Biochemist: The site on this bacterial anaerobic ribonucleoside-triphosphate reductase-activating protein mixes nonpolar side chains with amides, charges and exposed loop backbone. How does a nanobody cover the greasy parts while compensating polar groups for the water they lose?

The target is: MLMLSGIEPESIVDGAGIRYVIFTQGCPHNCPGCHNPQTHPFSGGAPADIPAILAELKEDPLLKGVTFSGGEPFCQAVELAELAKQIHRELPRLDITVYSGYTLEQLQQMQTPGVQELLKEADWLIDGKFLLEQRDLTLRFRGSRNQRIIDLRGPEPKIVE

The starting nanobody is: QVQLQESGGGLVQPGGSLRLSCAASGSISNIFQMGWYRQPPGKQREWVATIQITGSILYADSVKGRFAISRDNAKNTVYLQMNDLKPEDTAVYYCNALDEYGDSWGQGTQVTVSS

Here is the predicted structure of the unmutated complex.
């Protein structure tokens, strides 16, 4: 069961274009100065209404894609991978962007169920913990200079920022 | 660092039961998921079961209804109760923990199901 902290139906700051942002509940990273501390507890949040989410995606022609963010999306990788597959199947015009406090290198080594499947479904990954000492307000879609924007659509991951 | 120590493996006849234990120690405060994997002879390691800190549980299809994962948070220990064991359950069983740094693994415990 996918547990959410919330949904932002139209964001311009969480990836390229207008995004439907799904904020997952639960985060193990404990980043000082995190912008979403309400997402940290693994207790709390609410069950996702997947049929309602898909209906909202279908109804908004302005959306470029869906962003998985919140706490740590890869803590619920099985559920998000299944949702991502359904989005790609039913709404192929939408891309998938995933935020993670894990680096791509860490994610690639994980054997946890769903992690490799979610990586396969992601078109873009924004990786890295928020680091307050590297905060930079001029960055696109990121809070600190250590974080990366990674294109996962090709045969090899490509760091673009 | 997280250290994981498995115990409880052994030799058992088909239809028998075993209970595996995995005790976690070290830097354990950020573990949000623990689980069991197994490596059958000559095969790759495969997932068996996971339990999240929330109590959410998942099983591989091959063990559903026969195996039960549980945890004792006070002892930082995860258990795998294995019932109705079959020869294909023969494997080295590994404990796994997941935290903000990724996976940590135990050394493994041998389970052999043979008549």
């Amino acid at each position: 069961m996918l547990m959410l902290s919330g949904i932002e139906p139209e964001s311009i700051v969480d990836g390229a274009g207008i995004r439907y942002v799904i904020f997952t509940q639960g985060c193990p990273h404990n980043c000082p100065g995190c912008h979403n501390p309400q997402t940290h507890p693994f207790s709390g949040g609410a069950p996702a209404d997947i049929p309602a989410i898909l209906a909202e995606l279908k109804e908004d022609p302005l959306l470029k894609g869906v962003t998985f963010s919140g706490g740590e999306p890869f803590c619920q990788a099985v559920e998000l991978a299944e949702l991502a597959k359904q989005i790609h199947r039913e709404l192929p015009r939408l891309d998938i962007t995933v935020y993670s406090g894990y680096t791509l290198e860490q994610l690639q080594q994980m054997q946890t169920p769903g992690v490799q499947e979610l990586l396969k479904e992601a078109d873009w990954l924004i990786d890295g913990k928020f680091l307050l000492e590297q905060r930079d307000l001029t960055l696109r879609f990121r809070g600190s200079r250590n974080q990366r924007i990674i294109d996962l659509r090709g045969p090899e991951p490509k760091i673009v920022e | 660092q997280v250290q994981l120590q498995e115990s409880g493996g052994g030799l058992v006849q088909p239809g028998g039961s075993l209970r595996l234990s995995c005790a976690a120690s070290g830097s354990i405060s950020n573990i949000f998921q623990m689980g069991w994997y197994r490596q059958p002879p000559g095969k790759q390691r495969e997932w068996v079961a996971t339990i999240q800190i929330t109590g959410s549980i998942l099983y591989a299809d091959s063990v559903k209804g026969r195996f039960a994962i549980s945890r004792d948070n006070a002892k930082n220990t995860v258990y795998l109760q294995m019932n109705d064991l079959k020869p294909e359950d023969t494997a080295v069983y590994y404990c796994n923990a997941l935290d903000e740094y990724g996976d940590s693994w135990g050394q493994g415990t041998q389970v052999t199901v043979s008549s």

Structural biologist: All the structures and binding changes here are computed, not measured. Numbering is sequential along each chain and follows no antibody scheme. At the start, binder F32, I53 and T54 gather around target F42, while CDR3 and several framework residues meet the target loop from M110 to P113. Each replacement in the binder is judged against the incumbent, the best design so far.

Biochemist: Suppose D to T at position 103 is introduced. What happens to binding?

Structural biologist: It would probably weaken. In CDR3, D103 hydrogen-bonds to target T112 and the backbone of Q111. The threonine design has no reliable predicted placement, so I can only infer that a shorter, neutral side chain serves this loop less well.

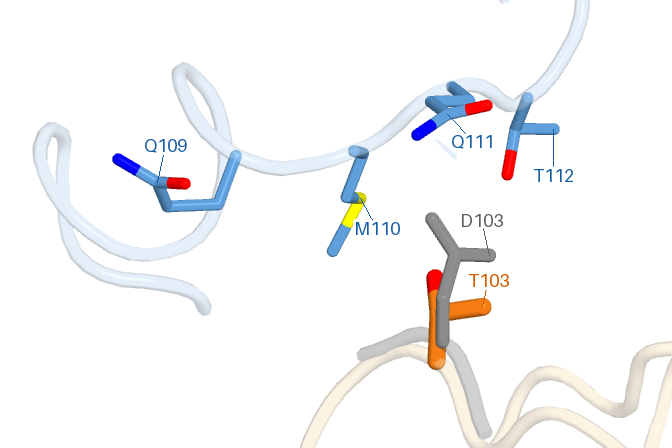
D to T at position 103 beside target Q109, M110, Q111 and T112, with the old side chain gray, the new one orange and target residues blue. The close-ups each come from a single predicted structure, whose polar contacts are dashed; the text follows the consensus of the predictions, so the two can differ.

Biochemist: Would Q to Y at position 52 make a stronger or a weaker candidate?

Structural biologist: Much weaker, the prediction suggests. Q52, in CDR2, hydrogen-bonds to the backbone of target C75. A rigid aromatic ring may fit poorly where a flexible amide sits, though the new geometry is uncertain.

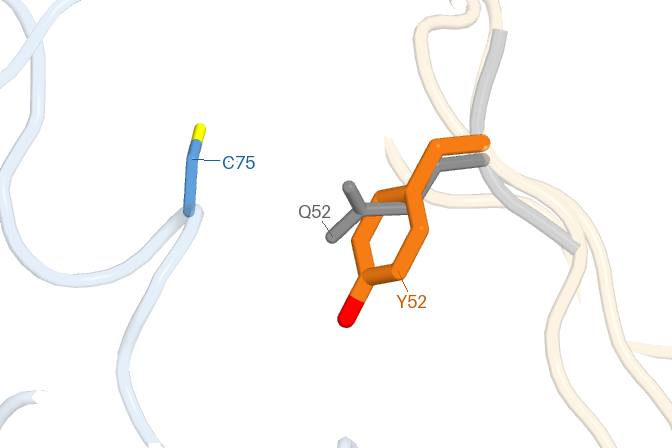
Q to Y at position 52, with target C75.

Biochemist: Is binding diminished with G to L at position 102?

Structural biologist: Yes, predicted binding falls sharply. G102 in CDR3 only grazes target Y102 and M110, and the leucine design cannot be placed with confidence. Glycine may allow a close approach or a backbone turn that leucine prevents.

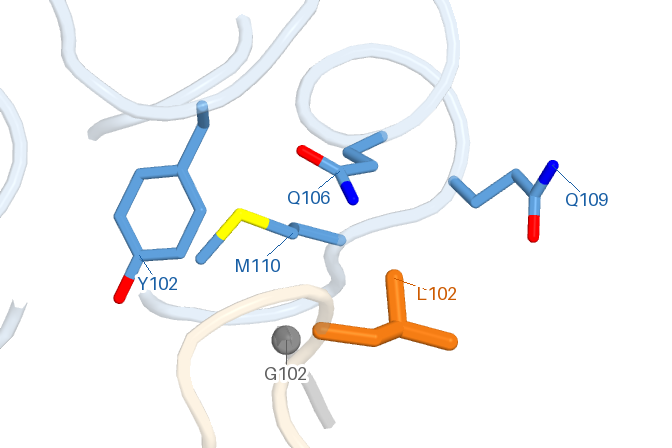
G to L at position 102, with target Y102, Q106, Q109 and M110.

Biochemist: Does G to W at position 102 weaken or strengthen the association?

Structural biologist: It greatly weakens it in the model. Glycine's light contact gives way to an unresolved arrangement. As with leucine, the cost may come from added bulk or lost backbone freedom.

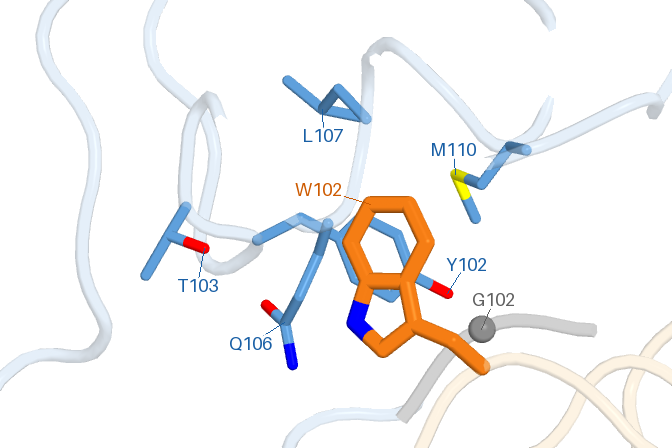
G to W at position 102, overlaid on the earlier design's pose, with target Y102, T103, Q106, L107 and M110.

Biochemist: In short, what is the expected effect of E to K at position 100?

Structural biologist: It is expected to diminish binding greatly. E100 in CDR3 rests against target P28 and H29, whereas lysine's contacts are uncertain. Target K129 lies nearby, so reversing the charge could introduce repulsion.

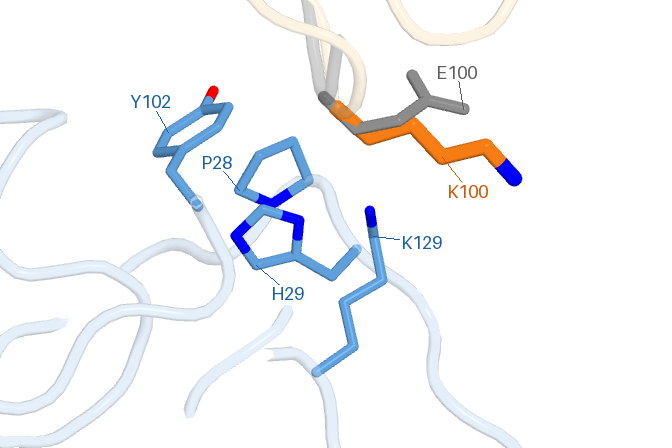
E to K at position 100, with target P28, H29, Y102 and K129.

Biochemist: Suppose the binder carries D to I at position 103. What happens?

Structural biologist: Binding would probably weaken a great deal. Isoleucine's side chain cannot make aspartate's hydrogen bonds to target Q111 and T112. No dependable structure emerges, but this and threonine together suggest that the loop favors a carboxylate over a beta-branched residue.

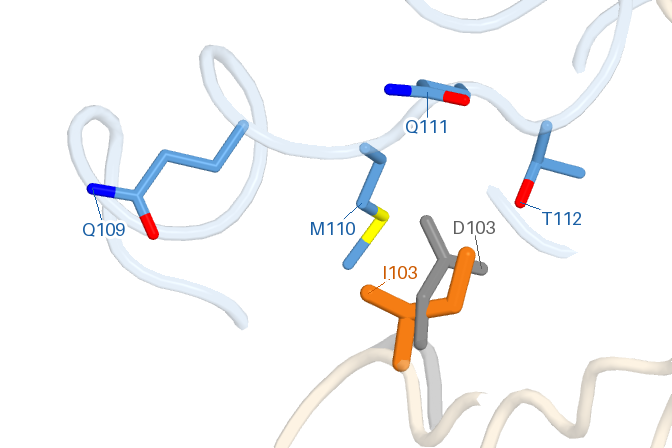
D to I at position 103, with target Q109 through T112.

Biochemist: Is the design with E to I at position 100 a stronger or a weaker candidate?

Structural biologist: Far weaker, by prediction. Whether isoleucine keeps glutamate's contact with target P28 and H29 is unclear, because the complex is poorly defined. Repulsion cannot explain a neutral residue's result, so losing the carboxylate is the likelier cause shared with lysine.

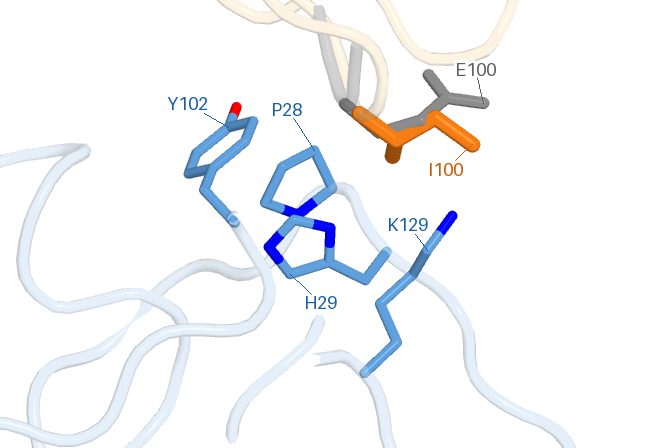
E to I at position 100, with target P28, H29, Y102 and K129.

Biochemist: Is binding diminished with Q to R at position 52?

Structural biologist: No, it is predicted to be greatly enhanced. Glutamine's hydrogen bond to the target C75 backbone is exchanged for a salt bridge with E79, on a target helix. Arginine appears to have both the reach and the charge for that carboxylate. This design displaces the starting sequence as the incumbent.

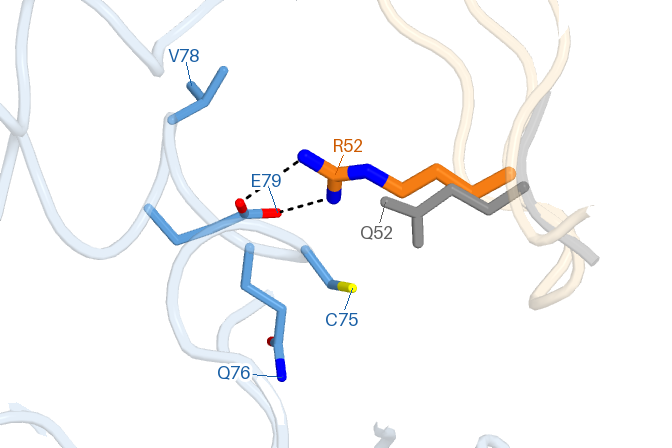
Q to R at position 52, with target C75, Q76, V78 and E79.

Biochemist: Does F to A at position 32 weaken or strengthen the association?

Structural biologist: It strengthens it in the model. In CDR1, F32 lies against target P28, F42 and C75, while alanine keeps only F42. Elsewhere, binder D103 regains a hydrogen bond to target T112, and binder L58 and L98 lose their packing against target V78 and T112, respectively. Removing the ring may let the binder settle more comfortably. The incumbent now carries A32 and R52.

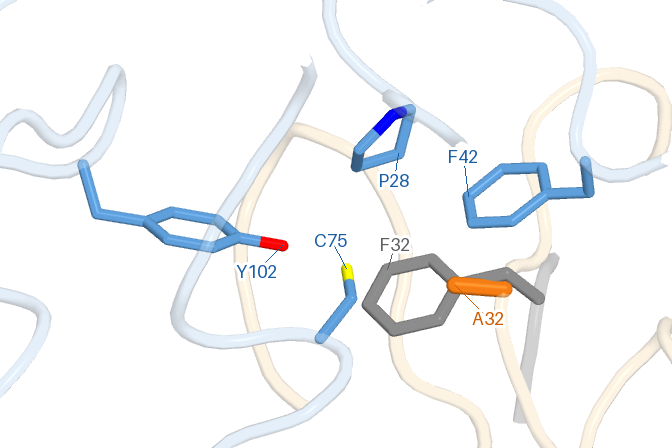
F to A at position 32, with target P28, F42, C75 and Y102.

Biochemist: Briefly, what should I expect from T to V at position 54?

Structural biologist: It is expected to diminish binding. Both side chains sit against target F42 from CDR2, so the contacts do not explain the difference. Valine is similar in shape but has a methyl in place of the hydroxyl, which hints that polarity is useful here.

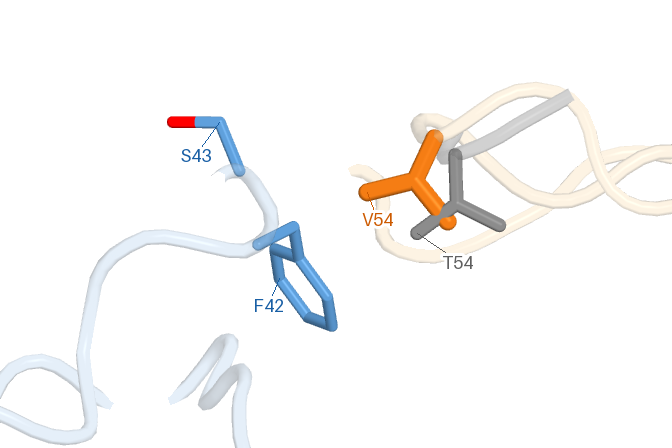
T to V at position 54, with target F42 and S43.

Biochemist: Suppose N to D at position 30 is introduced. How does binding respond?

Structural biologist: It would probably weaken. Binder N30, in CDR1, leans on target P28. Aspartate instead hydrogen-bonds to target N30, and binder E100 gains a salt bridge with target K129. Those gains leave the result unexplained, although stripping water from a new charge may cost more than they return.

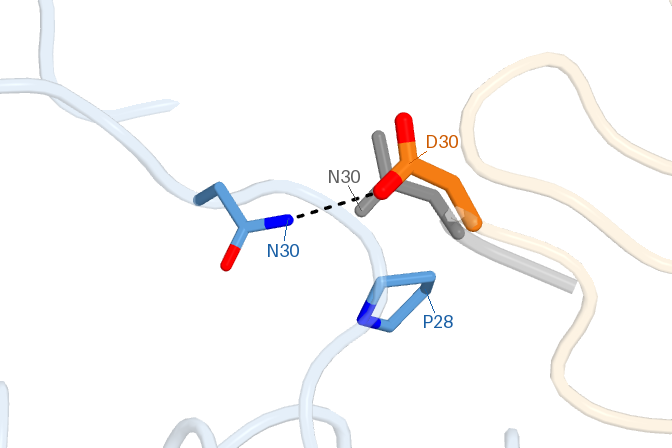
N to D at position 30, with target P28 and N30.

Biochemist: Would Y to K at position 101 give a stronger or a weaker candidate?

Structural biologist: Neither; predicted binding is about equivalent. Y101 in CDR3 brushes target Y102 and Q106, and lysine brushes only Q106, while binder D103 loses its hydrogen bond to target T112. Neither side chain at 101 seems to contribute much, and the incumbent keeps tyrosine.

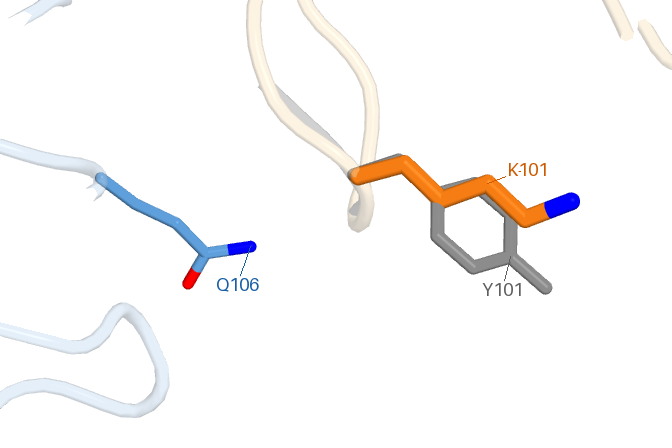
Y to K at position 101, with target Q106.

Biochemist: Is binding diminished with L to V at position 58?

Structural biologist: Yes, and the predicted loss is large. L58 in CDR2 just reaches target V78, whereas the shorter valine holds no consistent contact. Nonpolar reach may matter, but so light a touch hardly accounts for the size of the effect.

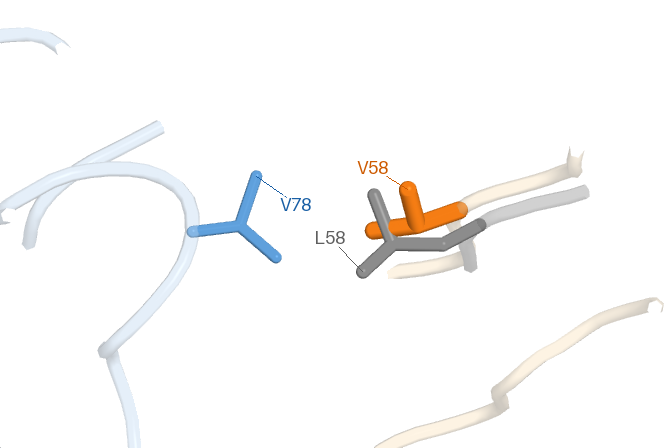
L to V at position 58, with target V78.

Biochemist: Does G to R at position 102 weaken or strengthen the association?

Structural biologist: It weakens the modelled association severely. Glycine skims target Y102, and arginine finds no lasting partner. Binder L58 gains packing against target V78, and binder E100 and Y101 gain backbone hydrogen bonds to target H29 and Q106, respectively, but binder D103 loses its bond to target T112. Taken with leucine and tryptophan, this suggests that CDR3 needs glycine's smallness or flexibility here.

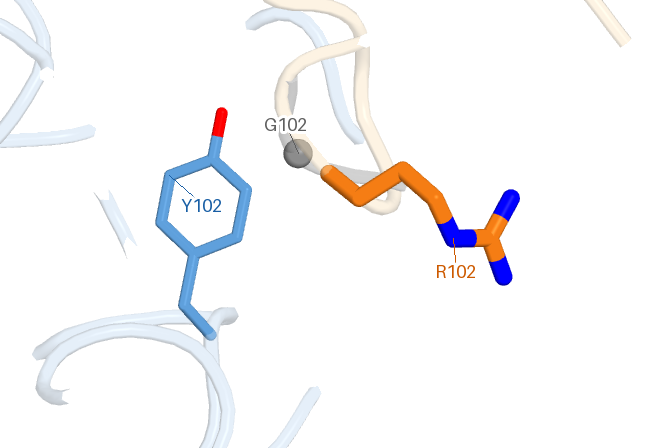
G to R at position 102, with target Y102.

Biochemist: What is the expected effect of D to E at position 103?

Structural biologist: It is expected to enhance binding. Glutamate retains aspartate's contact with target M110 and its hydrogen bonds to T112 and the Q111 backbone, then adds packing against Q111 and a bond to the T112 backbone. The extra methylene plausibly carries the carboxylate further into the loop. Binder L98 also gains contact with target Y102, and the binder Y101 backbone bonds to target Q106, while binder E100 loses its packing against target P28. E103 joins A32 and R52 in the incumbent.

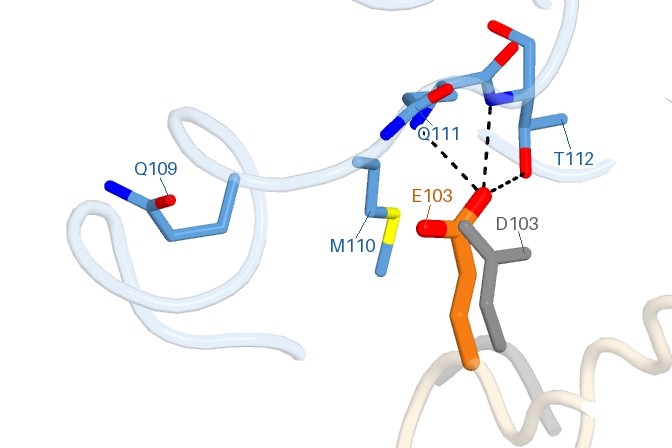
D to E at position 103, with target Q109 through T112.

Biochemist: Suppose A to L at position 32 is introduced. What happens to binding?

Structural biologist: It would probably weaken. Alanine meets only target F42, while leucine also reaches P28 and C75, as phenylalanine does. Binder E100 returns to target P28 but loses its backbone hydrogen bond to target K129. The bond between binder N30 and target N30 also goes, as does binder L98's packing against target Y102. Both larger residues trail alanine, so I infer that bulk here disturbs the neighboring fit.

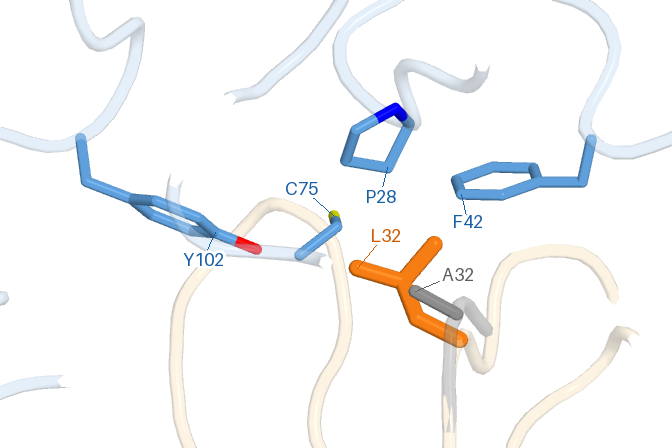
A to L at position 32, with target P28, F42, C75 and Y102.

Biochemist: Would R to L at position 52 make a stronger or a weaker candidate?

Structural biologist: Much weaker, according to the prediction. The salt bridge to target E79 disappears, and leucine makes only glancing contact with target C75. Binder A32 picks up contact with that cysteine, while binder N30 loses its hydrogen bond to target N30. As with tyrosine, a largely nonpolar side chain seems ill suited beside E79.

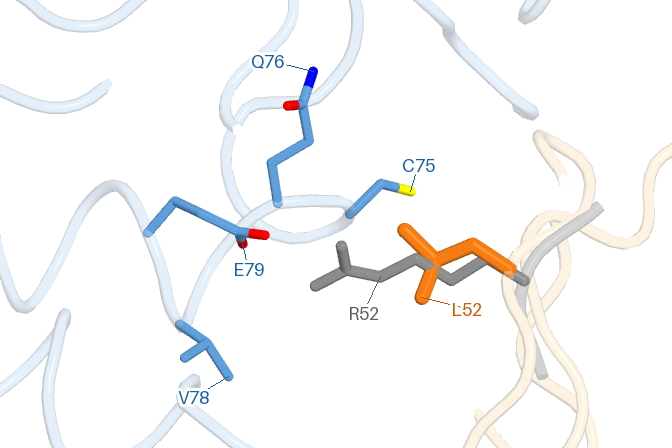
R to L at position 52, with target C75, Q76, V78 and E79.

Biochemist: Which design is best overall?

Structural biologist: The one combining F to A at position 32, Q to R at position 52 and D to E at position 103. Its predicted binding is far better than the starting design's, and its interface is modelled with confidence.

Its sequence is: QVQLQESGGGLVQPGGSLRLSCAASGSISNIAQMGWYRQPPGKQREWVATIRITGSILYADSVKGRFAISRDNAKNTVYLQMNDLKPEDTAVYYCNALDEYGESWGQGTQVTVSS

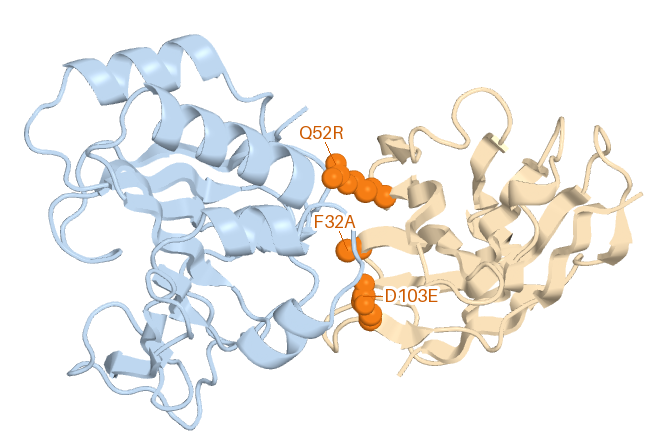
The whole final complex, with the target pale blue, the binder pale orange and the side chains that differ from the start as orange spheres.

Biochemist: What does this target want from a binder?

Structural biologist: The predictions favor a long, positive side chain at binder position 52 to pair with target E79, and a carboxylate at 103, preferably glutamate, to hydrogen-bond with target Q111 and T112. They favor small residues at 32 and 102, namely alanine and glycine. Around these, binder I53 and T54 cover target F42, binder L98 meets target Y102 and M110, and framework Y37, R45, W47 and W105 hold target Q111 and P113. Of those supporting residues, only T54 is probed by a replacement.

The predictions also favor keeping binder N30, T54, L58 and E100, while position 101 tolerates lysine. They disfavor bulk at 32 or 102, tyrosine or leucine at 52, and removal of the acid at 100 or 103. At this site, added contacts need not improve predicted binding, and a residue that scarcely meets the target can still be costly to replace.